User: The target is UPF0235 protein HED60_04115 from Planctomycetota, possibly one domain of it, and the binder is a nanobody. Residues are numbered sequentially along each chain, not by an antibody scheme.
Target sequence: MDVKVVPGGSRDQIVGRLGEALKIKVSAPPEGGKANAAVCALLAKTLGVAKRDVQIVAGHSQPNKQVAIRGADSGKIQELLSP
Starting nanobody: QVQLQESGGGLVMTGGSLRLSCAVSGRTSSLSAVAWFRQAPGKEREFVSGMILSLGLKYSADSVKDRFTISRDKTKNTVYLQMNSLKPEDTAVYYCAAALPRHQLDFDEPGDFDYWGQGTQVTVSS

Predicted starting complex, target first:
Amino acid sequence: MDVKVVPGGSRDQIVGRLGEALKIKVSAPPEGGKANAAVCALLAKTLGVAKRDVQIVAGHSQPNKQVAIRGADSGKIQELLSP
Amino acid sequence: QVQLQESGGGLVMTGGSLRLSCAVSGRTSSLSAVAWFRQAPGKEREFVSGMILSLGLKYSADSVKDRFTISRDKTKNTVYLQMNSLKPEDTAVYYCAAALPRHQLDFDEPGDFDYWGQGTQVTVSS
């Protein structure tokens, strides 16, 4: 799934849909492993999957990332895109 | 329409606890999110804790996430904020807010919320 990572704010949050992507806000800096780890942890917690089942597969150093998620319910993913 | 009314504010000592309540009335089934905000003198209104109702997703500002907990009693149409380990820095007017469905909801954006209560004062003394 495509995600757009936006820095700043008071907490990590799934904000909603941005085109075909899921907009995600993280409080950690946008560069490096901290932001990527925060994105994976937030998605894993929200979707009820293990952290190892959420992996960034493209865009590690960019705000536009591709994320592979194993075992997530497609209905839950759709609700995140249409709150 | 939706109406929000806060209660439970007051004076409490540092380290104490307080539970705020927000009575939600009107067309409550149309709401997608509820949240608590606060505003201290001389500061801008800031997000405290919130909930996306359809998924039960809870978010709290990093500054309070280990001390404050949002919850909801659907049978009473009431939203709560349990505040533990209170500090003088938590002194503020606390507002309950609610939002109608939208494609994006950013808890740092008060403008994303459609309904607001009048606020309740919380004062934490040394």
Everything discussed here is computed: the structures are models, and each verdict comes from a structure prediction model's view of the interface, not from an assay. Taking the starting nanobody as the baseline, what does Ile52→Lys in CDR2 do?

Model: In the baseline, the binder's Ile52 has no steady contact with the target. The Lys52 design is a better predicted binder, so it becomes the baseline. The new side chain hydrogen-bonds to the backbone of target residues Ile14 and Val15. A likely reason is that lysine brings a polar, charged group to a place where backbone is available for bonding, which isoleucine cannot use.

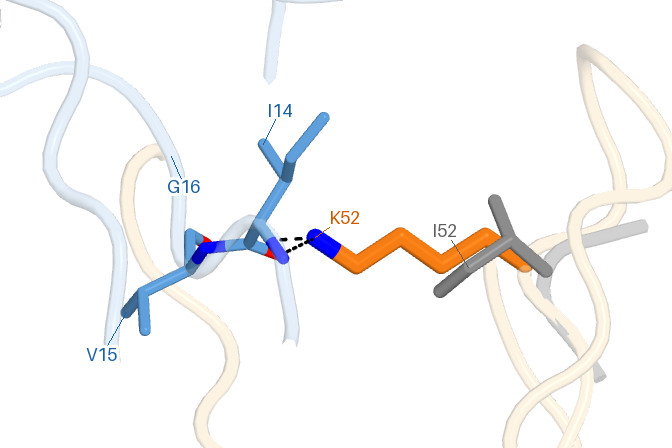
Ile52→Lys near target residues Ile14, Val15 and Gly16, with the old side chain in gray, the new one in orange and the target in blue. Dashes in these pictures mark polar contacts in a single prediction; the text goes by what most predictions agree on, which may be fewer bonds.

User: With Lys52 in place, consider Pro110→Leu, late in CDR3. What was the proline doing?

Model: Nothing steady at the interface: the binder's Pro110 does not reach the target in the model. The substitution leaves the prediction about where it was, and the baseline keeps its proline. Leu110 makes no steady contact either, which fits the flat result.

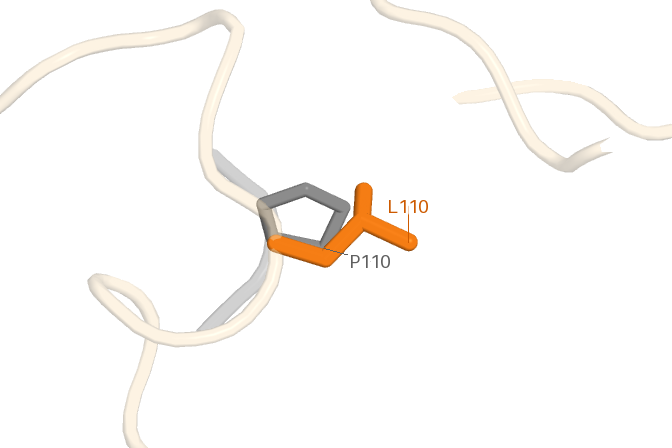
Pro110→Leu, with no target residue close enough to be drawn.

User: Next is Leu105→Arg, in the middle of CDR3. What does Leu105 contribute, and does arginine suit the spot?

Model: Leu105 pairs with the target's Val15, backbone to backbone; no contact is listed for its side chain. Arginine is strongly disfavored by the calculation, a large drop, so Leu105 stays. The model does not place Arg105 reliably, so its contacts can't be read. Perhaps a long, charged side chain is poorly accommodated here, but that is only an inference.

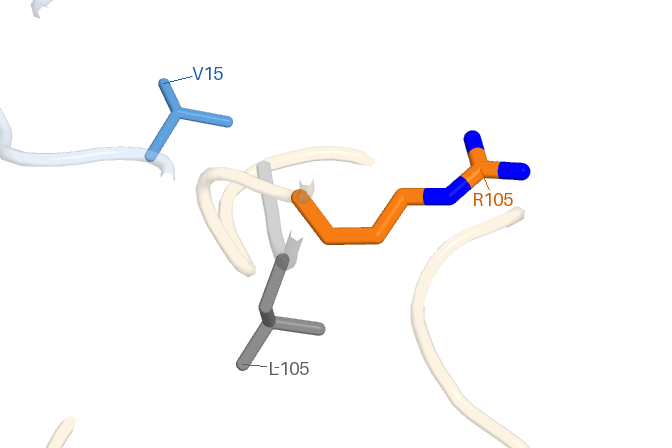
Leu105→Arg by target residue Val15, with the variant laid onto the earlier design's pose.

User: What about Arg102→Asn, near the start of CDR3?

Model: The binder's Arg102 only grazes Pro83, at the target's C-terminal end. The asparagine design is a poorer predicted binder, and the baseline is unchanged. Yet Asn102 grazes Pro83 in much the same way, so the contacts do not explain the loss. Asparagine is shorter and uncharged, and either difference might matter.

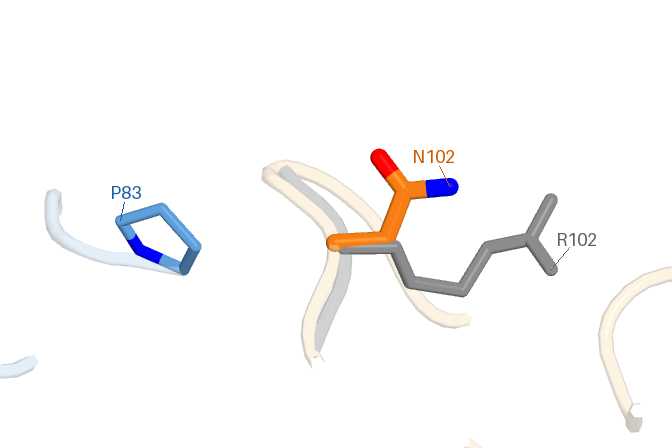
Arg102→Asn near target residue Pro83.

User: Back in CDR2, Ser54→Gly removes a side chain. What is at stake?

Model: Ser54 hydrogen-bonds to the target's Glu79 and rests against it. Even so, the design with glycine scores about level with the baseline, which retains serine. Gly54 has only a slight touch on Glu79 left. The inference is that this hydrogen bond adds little to the predicted binding, perhaps because it sits at a tolerant spot.

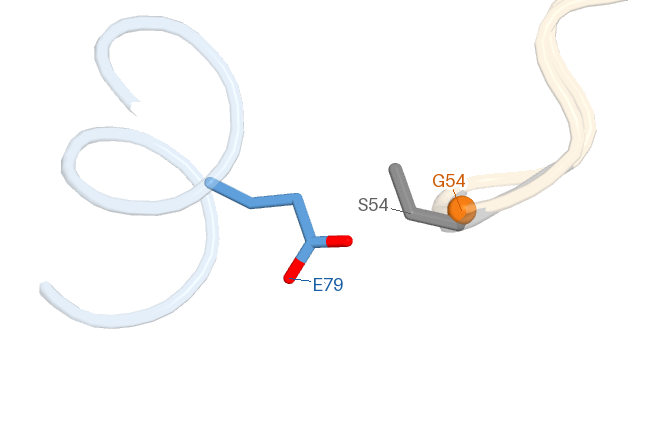
Ser54→Gly beside target residue Glu79.

User: Asp106→Glu in CDR3 keeps the negative charge and lengthens the side chain. What did the aspartate hold?

Model: The binder's Asp106 forms a salt bridge with the target's Lys25 and a hydrogen bond with its Gln13. The longer acid is disfavored by the calculation, so Asp106 remains. Glu106 keeps the salt bridge and gains contact with Val15, but the bond to Gln13 goes. Elsewhere, the binder's Tyr59 and Asp62 lose their contact with the target's Arg11, and Asp62 loses its backbone pairing with Ser10. Charge alone evidently isn't enough; the extra length probably disturbs the fit.

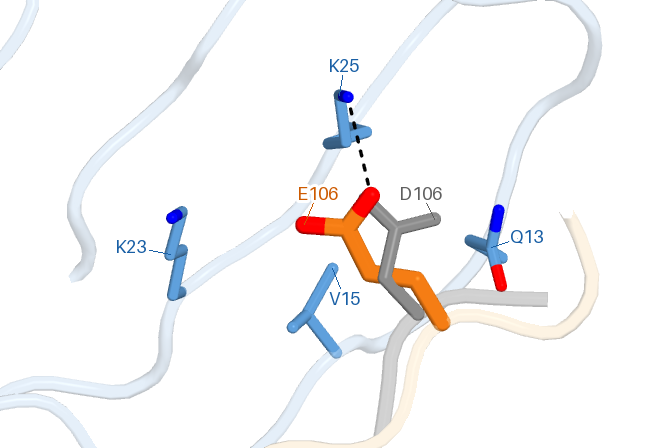
Asp106→Glu among target residues Gln13, Val15, Lys23 and Lys25.

User: Now two substitutions together: Ser54→His + Asp108→Asn. What do the original residues touch?

Model: Ser54 has its hydrogen bond and contact with the target's Glu79. Asp108, in CDR3, does more: it lies against Gly9 and Ser10, hydrogen-bonds to Ser10's side chain and backbone, and forms a salt bridge with Lys25.

The pair is a far poorer predicted binder, and neither change is kept. His54 still rests against Glu79, without the hydrogen bond. Asn108 retains only slight touches on Ser10 and Gln13. Asparagine has no charge to pair with Lys25, which may account for much of the loss, but this design cannot divide the blame between the two positions.

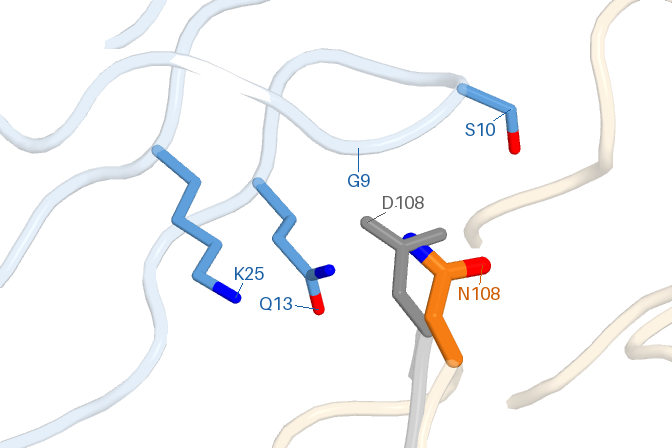
The Asp108→Asn part of the double substitution, near target residues Gly9, Ser10, Gln13 and Lys25.

User: His103→Tyr swaps one ring for a larger one in CDR3. What does His103 do first?

Model: It pairs backbone to backbone with the target's Arg17, while its side chain lies against Pro83. With tyrosine, the design is a better predicted binder and becomes the new baseline, carrying Lys52 and Tyr103. The backbone pairing survives, and the side chain now covers Arg17, Ser82 and Pro83. Tyrosine's broader aromatic surface is the probable reason.

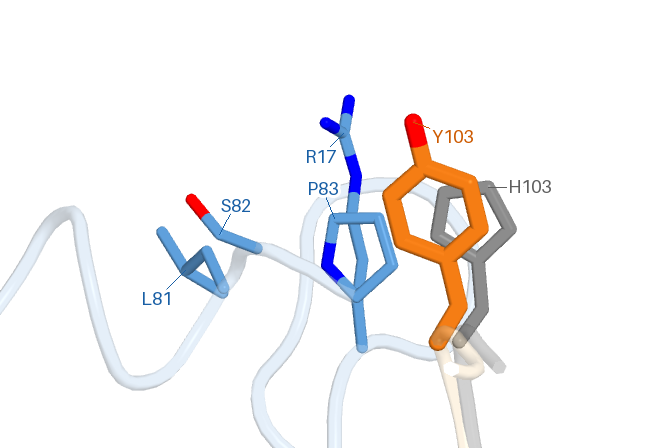
His103→Tyr against target residues Arg17, Leu81, Ser82 and Pro83.

User: Next door, Gln104→Val trades a polar side chain for a greasy one. Does that matter?

Model: Gln104's side chain hydrogen-bonds to the backbone of the target's Arg17, and it also rests on Val15. The valine design is a poorer predicted binder, so glutamine stays. Val104 keeps the contact with Val15 but loses the bond to Arg17, as expected of a side chain that cannot hydrogen-bond. That lost bond is the likeliest cost.

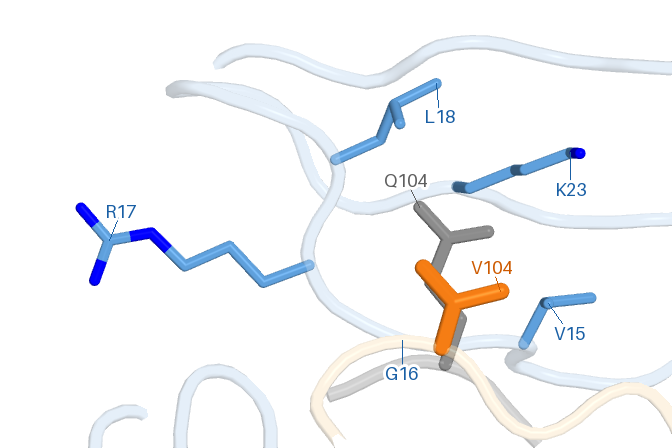
Gln104→Val among target residues Val15, Gly16, Arg17, Leu18 and Lys23.

User: Then a CDR2 pair, Leu55→Met + Leu57→Ile. Both stay hydrophobic. What are the leucines touching?

Model: Leu55 sits against the target's Glu79 and Leu80, and Leu57 against Thr46. Together the substitutions are favored by the calculation, and both are carried forward. Met55 keeps its two contacts and adds Lys76, while Ile57 stays on Thr46. Methionine's longer, flexible side chain may explain the wider reach, but since the two changes came together, neither can claim the gain.

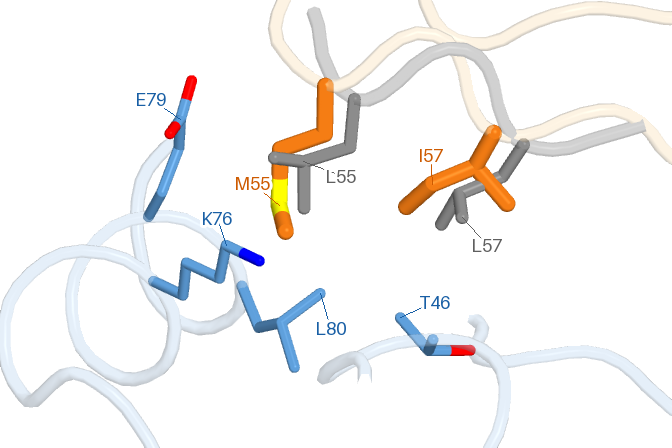
Leu55→Met and Leu57→Ile near target residues Thr46, Lys76, Glu79 and Leu80.

User: On that baseline, try Gln104→Val + Leu105→Phe in CDR3. What is there to lose?

Model: Gln104 has its side-chain bond to Arg17's backbone and its contact with Val15, both on the target. Leu105 has its backbone pairing with Val15.

The double substitution is far worse in the prediction, and the baseline stands. Val104 now makes only slight contact with Val15 and Arg17. Phe105 keeps the backbone pairing, but elsewhere Lys52 loses its bond to Ile14's backbone and Ser54 its bond to Glu79. Valine at 104 was already unfavorable alone, on an earlier baseline; how much phenylalanine adds cannot be read from this design.

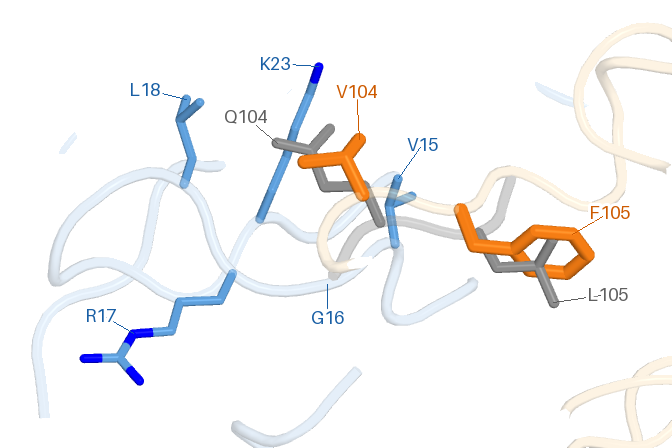
Gln104→Val and Leu105→Phe near target residues Val15, Gly16, Arg17, Leu18 and Lys23.

User: And Arg102→Gly + Gln104→Tyr?

Model: Arg102 lightly touches the target's Ser82 and Pro83, while Gln104 has the Arg17 and Val15 contacts just described. This pair is also strongly disfavored by the calculation, and the baseline keeps both original residues. Neither new residue is placed reliably in the model, so there are no contacts to interpret. Tyrosine is much bulkier than glutamine and may not fit, but the loss of arginine could contribute too.

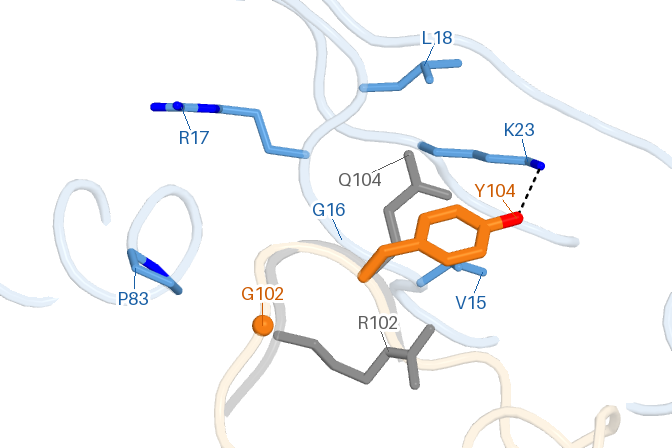
Arg102→Gly and Gln104→Tyr near target residues Val15, Gly16, Arg17, Leu18, Lys23 and Pro83.

User: Tyr59→Gln, at the end of CDR2, removes an aromatic ring but keeps some polarity. What does Tyr59 provide?

Model: It lies against the target's Arg11 and Gln13, and its side chain hydrogen-bonds to the backbone of Ile14. Glutamine makes a poorer predicted binder, so Tyr59 stays. Gln59 hydrogen-bonds to Arg11 and still touches Gln13, but the Ile14 bond is gone. Nearby, the binder's Ser60 and Asp62 also lose contacts with Arg11 and Ser10. Glutamine's polarity apparently does not make up for the aromatic surface.

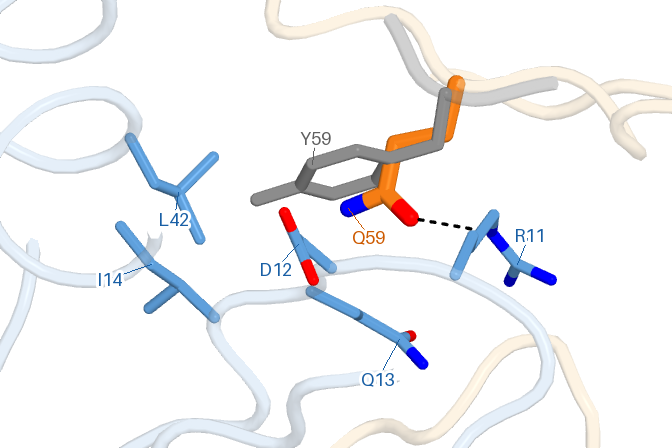
Tyr59→Gln among target residues Arg11, Asp12, Gln13, Ile14 and Leu42.

User: What if Asp108 changes by itself, as Asp108→Ser?

Model: In the current baseline, Asp108 lies against the target's Gly9 and Ser10, hydrogen-bonds to Ser10 and Gln13, and forms the salt bridge with Lys25. Serine is far worse in the prediction, and aspartate is retained. Ser108 has only faint contact with Gln13 and Lys25. It is small and uncharged, so the salt bridge cannot form, and that is the likely main cost. This time no second substitution clouds the result.

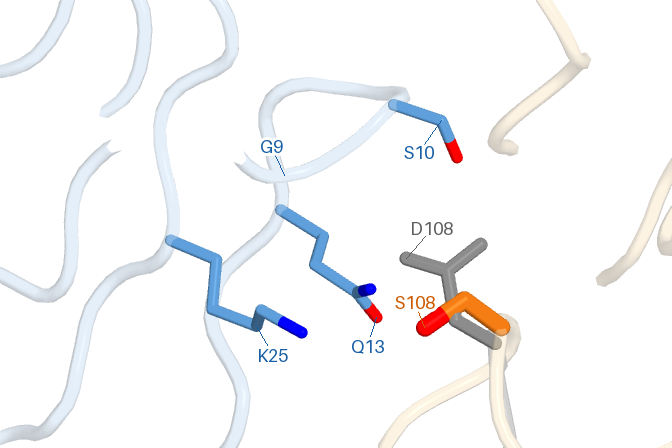
Asp108→Ser near target residues Gly9, Ser10, Gln13 and Lys25.

User: Likewise Leu105→Phe, without the change at 104?

Model: Leu105 still offers its backbone pairing with the target's Val15. Phenylalanine alone is strongly disfavored by the calculation, so leucine remains. Phe105 preserves that pairing, while the binder's Lys52 loses its bond to Ile14's backbone. The local contacts therefore don't fully explain so large a drop. Since arginine failed here too, one inference is that side chains bigger than leucine are poorly tolerated.

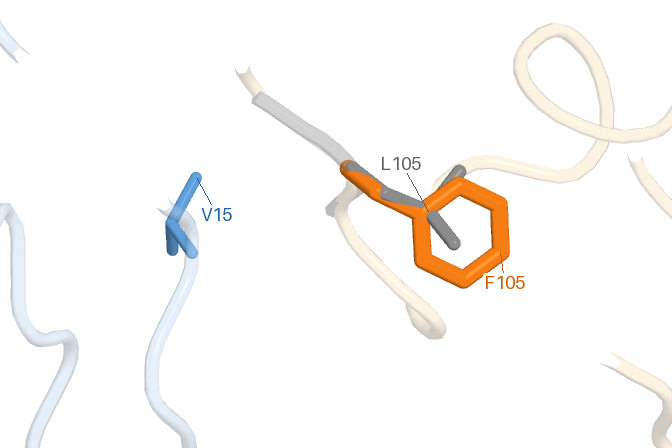
Leu105→Phe beside target residue Val15.

User: Tyr103→Lys tests the newer tyrosine. What would lysine have to replace?

Model: It would have to replace the side-chain contact with the target's Arg17, Ser82 and Pro83; the backbone pairing with Arg17 is separate. The lysine design is a poorer predicted binder, and Tyr103 stays. Lys103 keeps the backbone pairing but none of the side-chain contacts. Losing the aromatic surface is the simplest explanation.

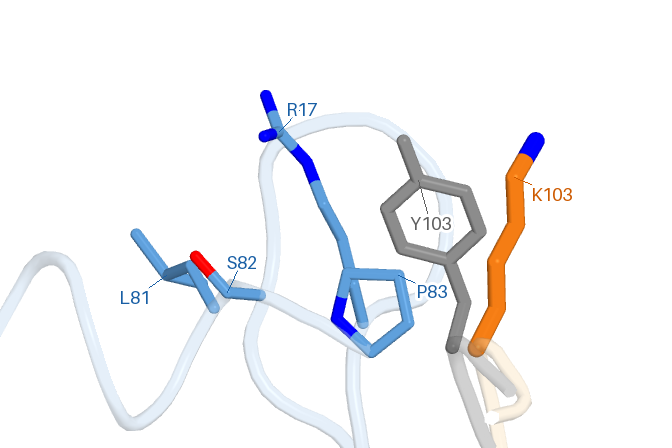
Tyr103→Lys near target residues Arg17, Leu81, Ser82 and Pro83.

User: Leu53→Phe is in CDR2, beside Lys52. Does Leu53 reach the target?

Model: Not steadily, in the model. Nevertheless, the phenylalanine design is a better predicted binder and becomes the baseline. Phe53 has no steady target contact either, so the interface does not explain the gain. An indirect effect on the loop is possible, but nothing here shows it.

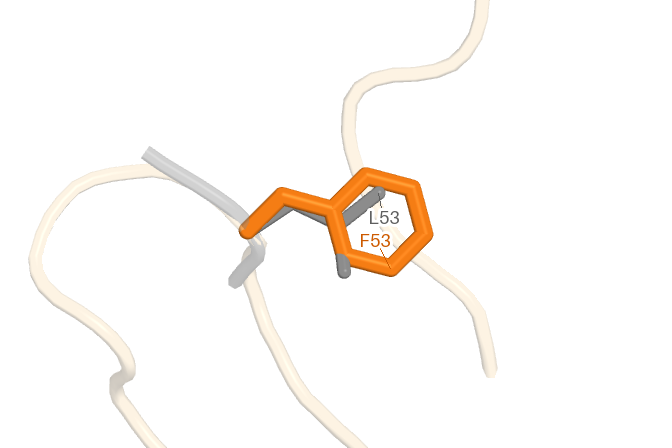
Leu53→Phe, with no target residue close enough to be drawn.

User: Finally, Lys52→Leu puts a hydrophobic residue back at 52. What would it give up?

Model: It would give up the side-chain hydrogen bonds to the backbone of the target's Ile14 and Val15. The substitution is disfavored by the calculation, so Lys52 stays. Leu52 makes no steady target contact, just like the original isoleucine. Both comparisons suggest that the polar group matters here.

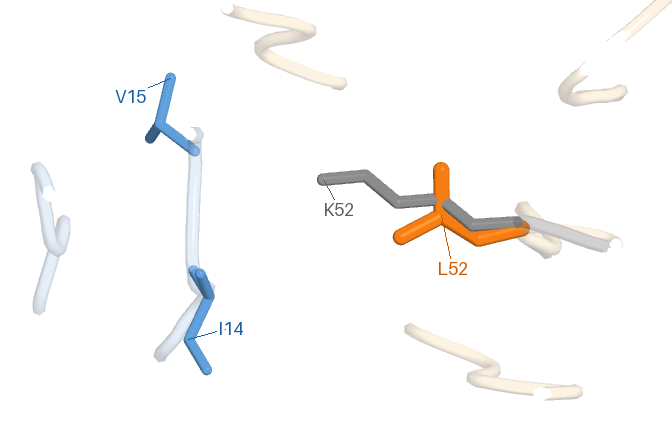
Lys52→Leu near target residues Ile14 and Val15.

User: Which design comes out on top, and what does this target want from a binder?

Model: The best design is the last baseline. It carries Ile52→Lys, Leu53→Phe, Leu55→Met, Leu57→Ile and His103→Tyr, and is a far better predicted binder than the start.
Final nanobody: QVQLQESGGGLVMTGGSLRLSCAVSGRTSSLSAVAWFRQAPGKEREFVSGMKFSMGIKYSADSVKDRFTISRDKTKNTVYLQMNSLKPEDTAVYYCAAALPRYQLDFDEPGDFDYWGQGTQVTVSS

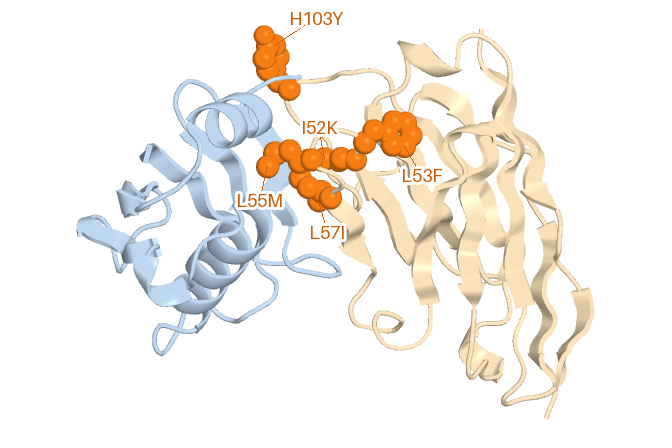
The whole final complex, with the target in pale blue, the binder in pale orange and the side chains that differ from the start as orange spheres.

The predictions favor a binder that meets the target's strand residues 13 to 17 with polar side chains and backbone pairing, and its basic residues with well-placed acids.

In CDR3, Asp108 is the clearest requirement: serine alone costs a great deal, and asparagine fails in a pair. Asp106 should stay short as well as acidic, since glutamate does worse. Gln104 suits the backbone of Arg17; valine loses that bond, while tyrosine was tried only alongside another change. Position 105 favors leucine over arginine or phenylalanine, so avoid bulk there. Position 103 wants an aromatic, with tyrosine preferred to histidine and lysine a poor substitute. Arg102 is better kept, though its contacts don't say why.

In CDR2, lysine at 52 is preferred to isoleucine or leucine, and Tyr59 to glutamine. Methionine at 55 with isoleucine at 57 is a favorable hydrophobic pair whose shares remain unknown. Phenylalanine at 53 helps for reasons the contacts don't reveal. Position 54 tolerates glycine, and position 110, in CDR3, tolerates leucine, so neither looks like a place where much is won or lost with those changes.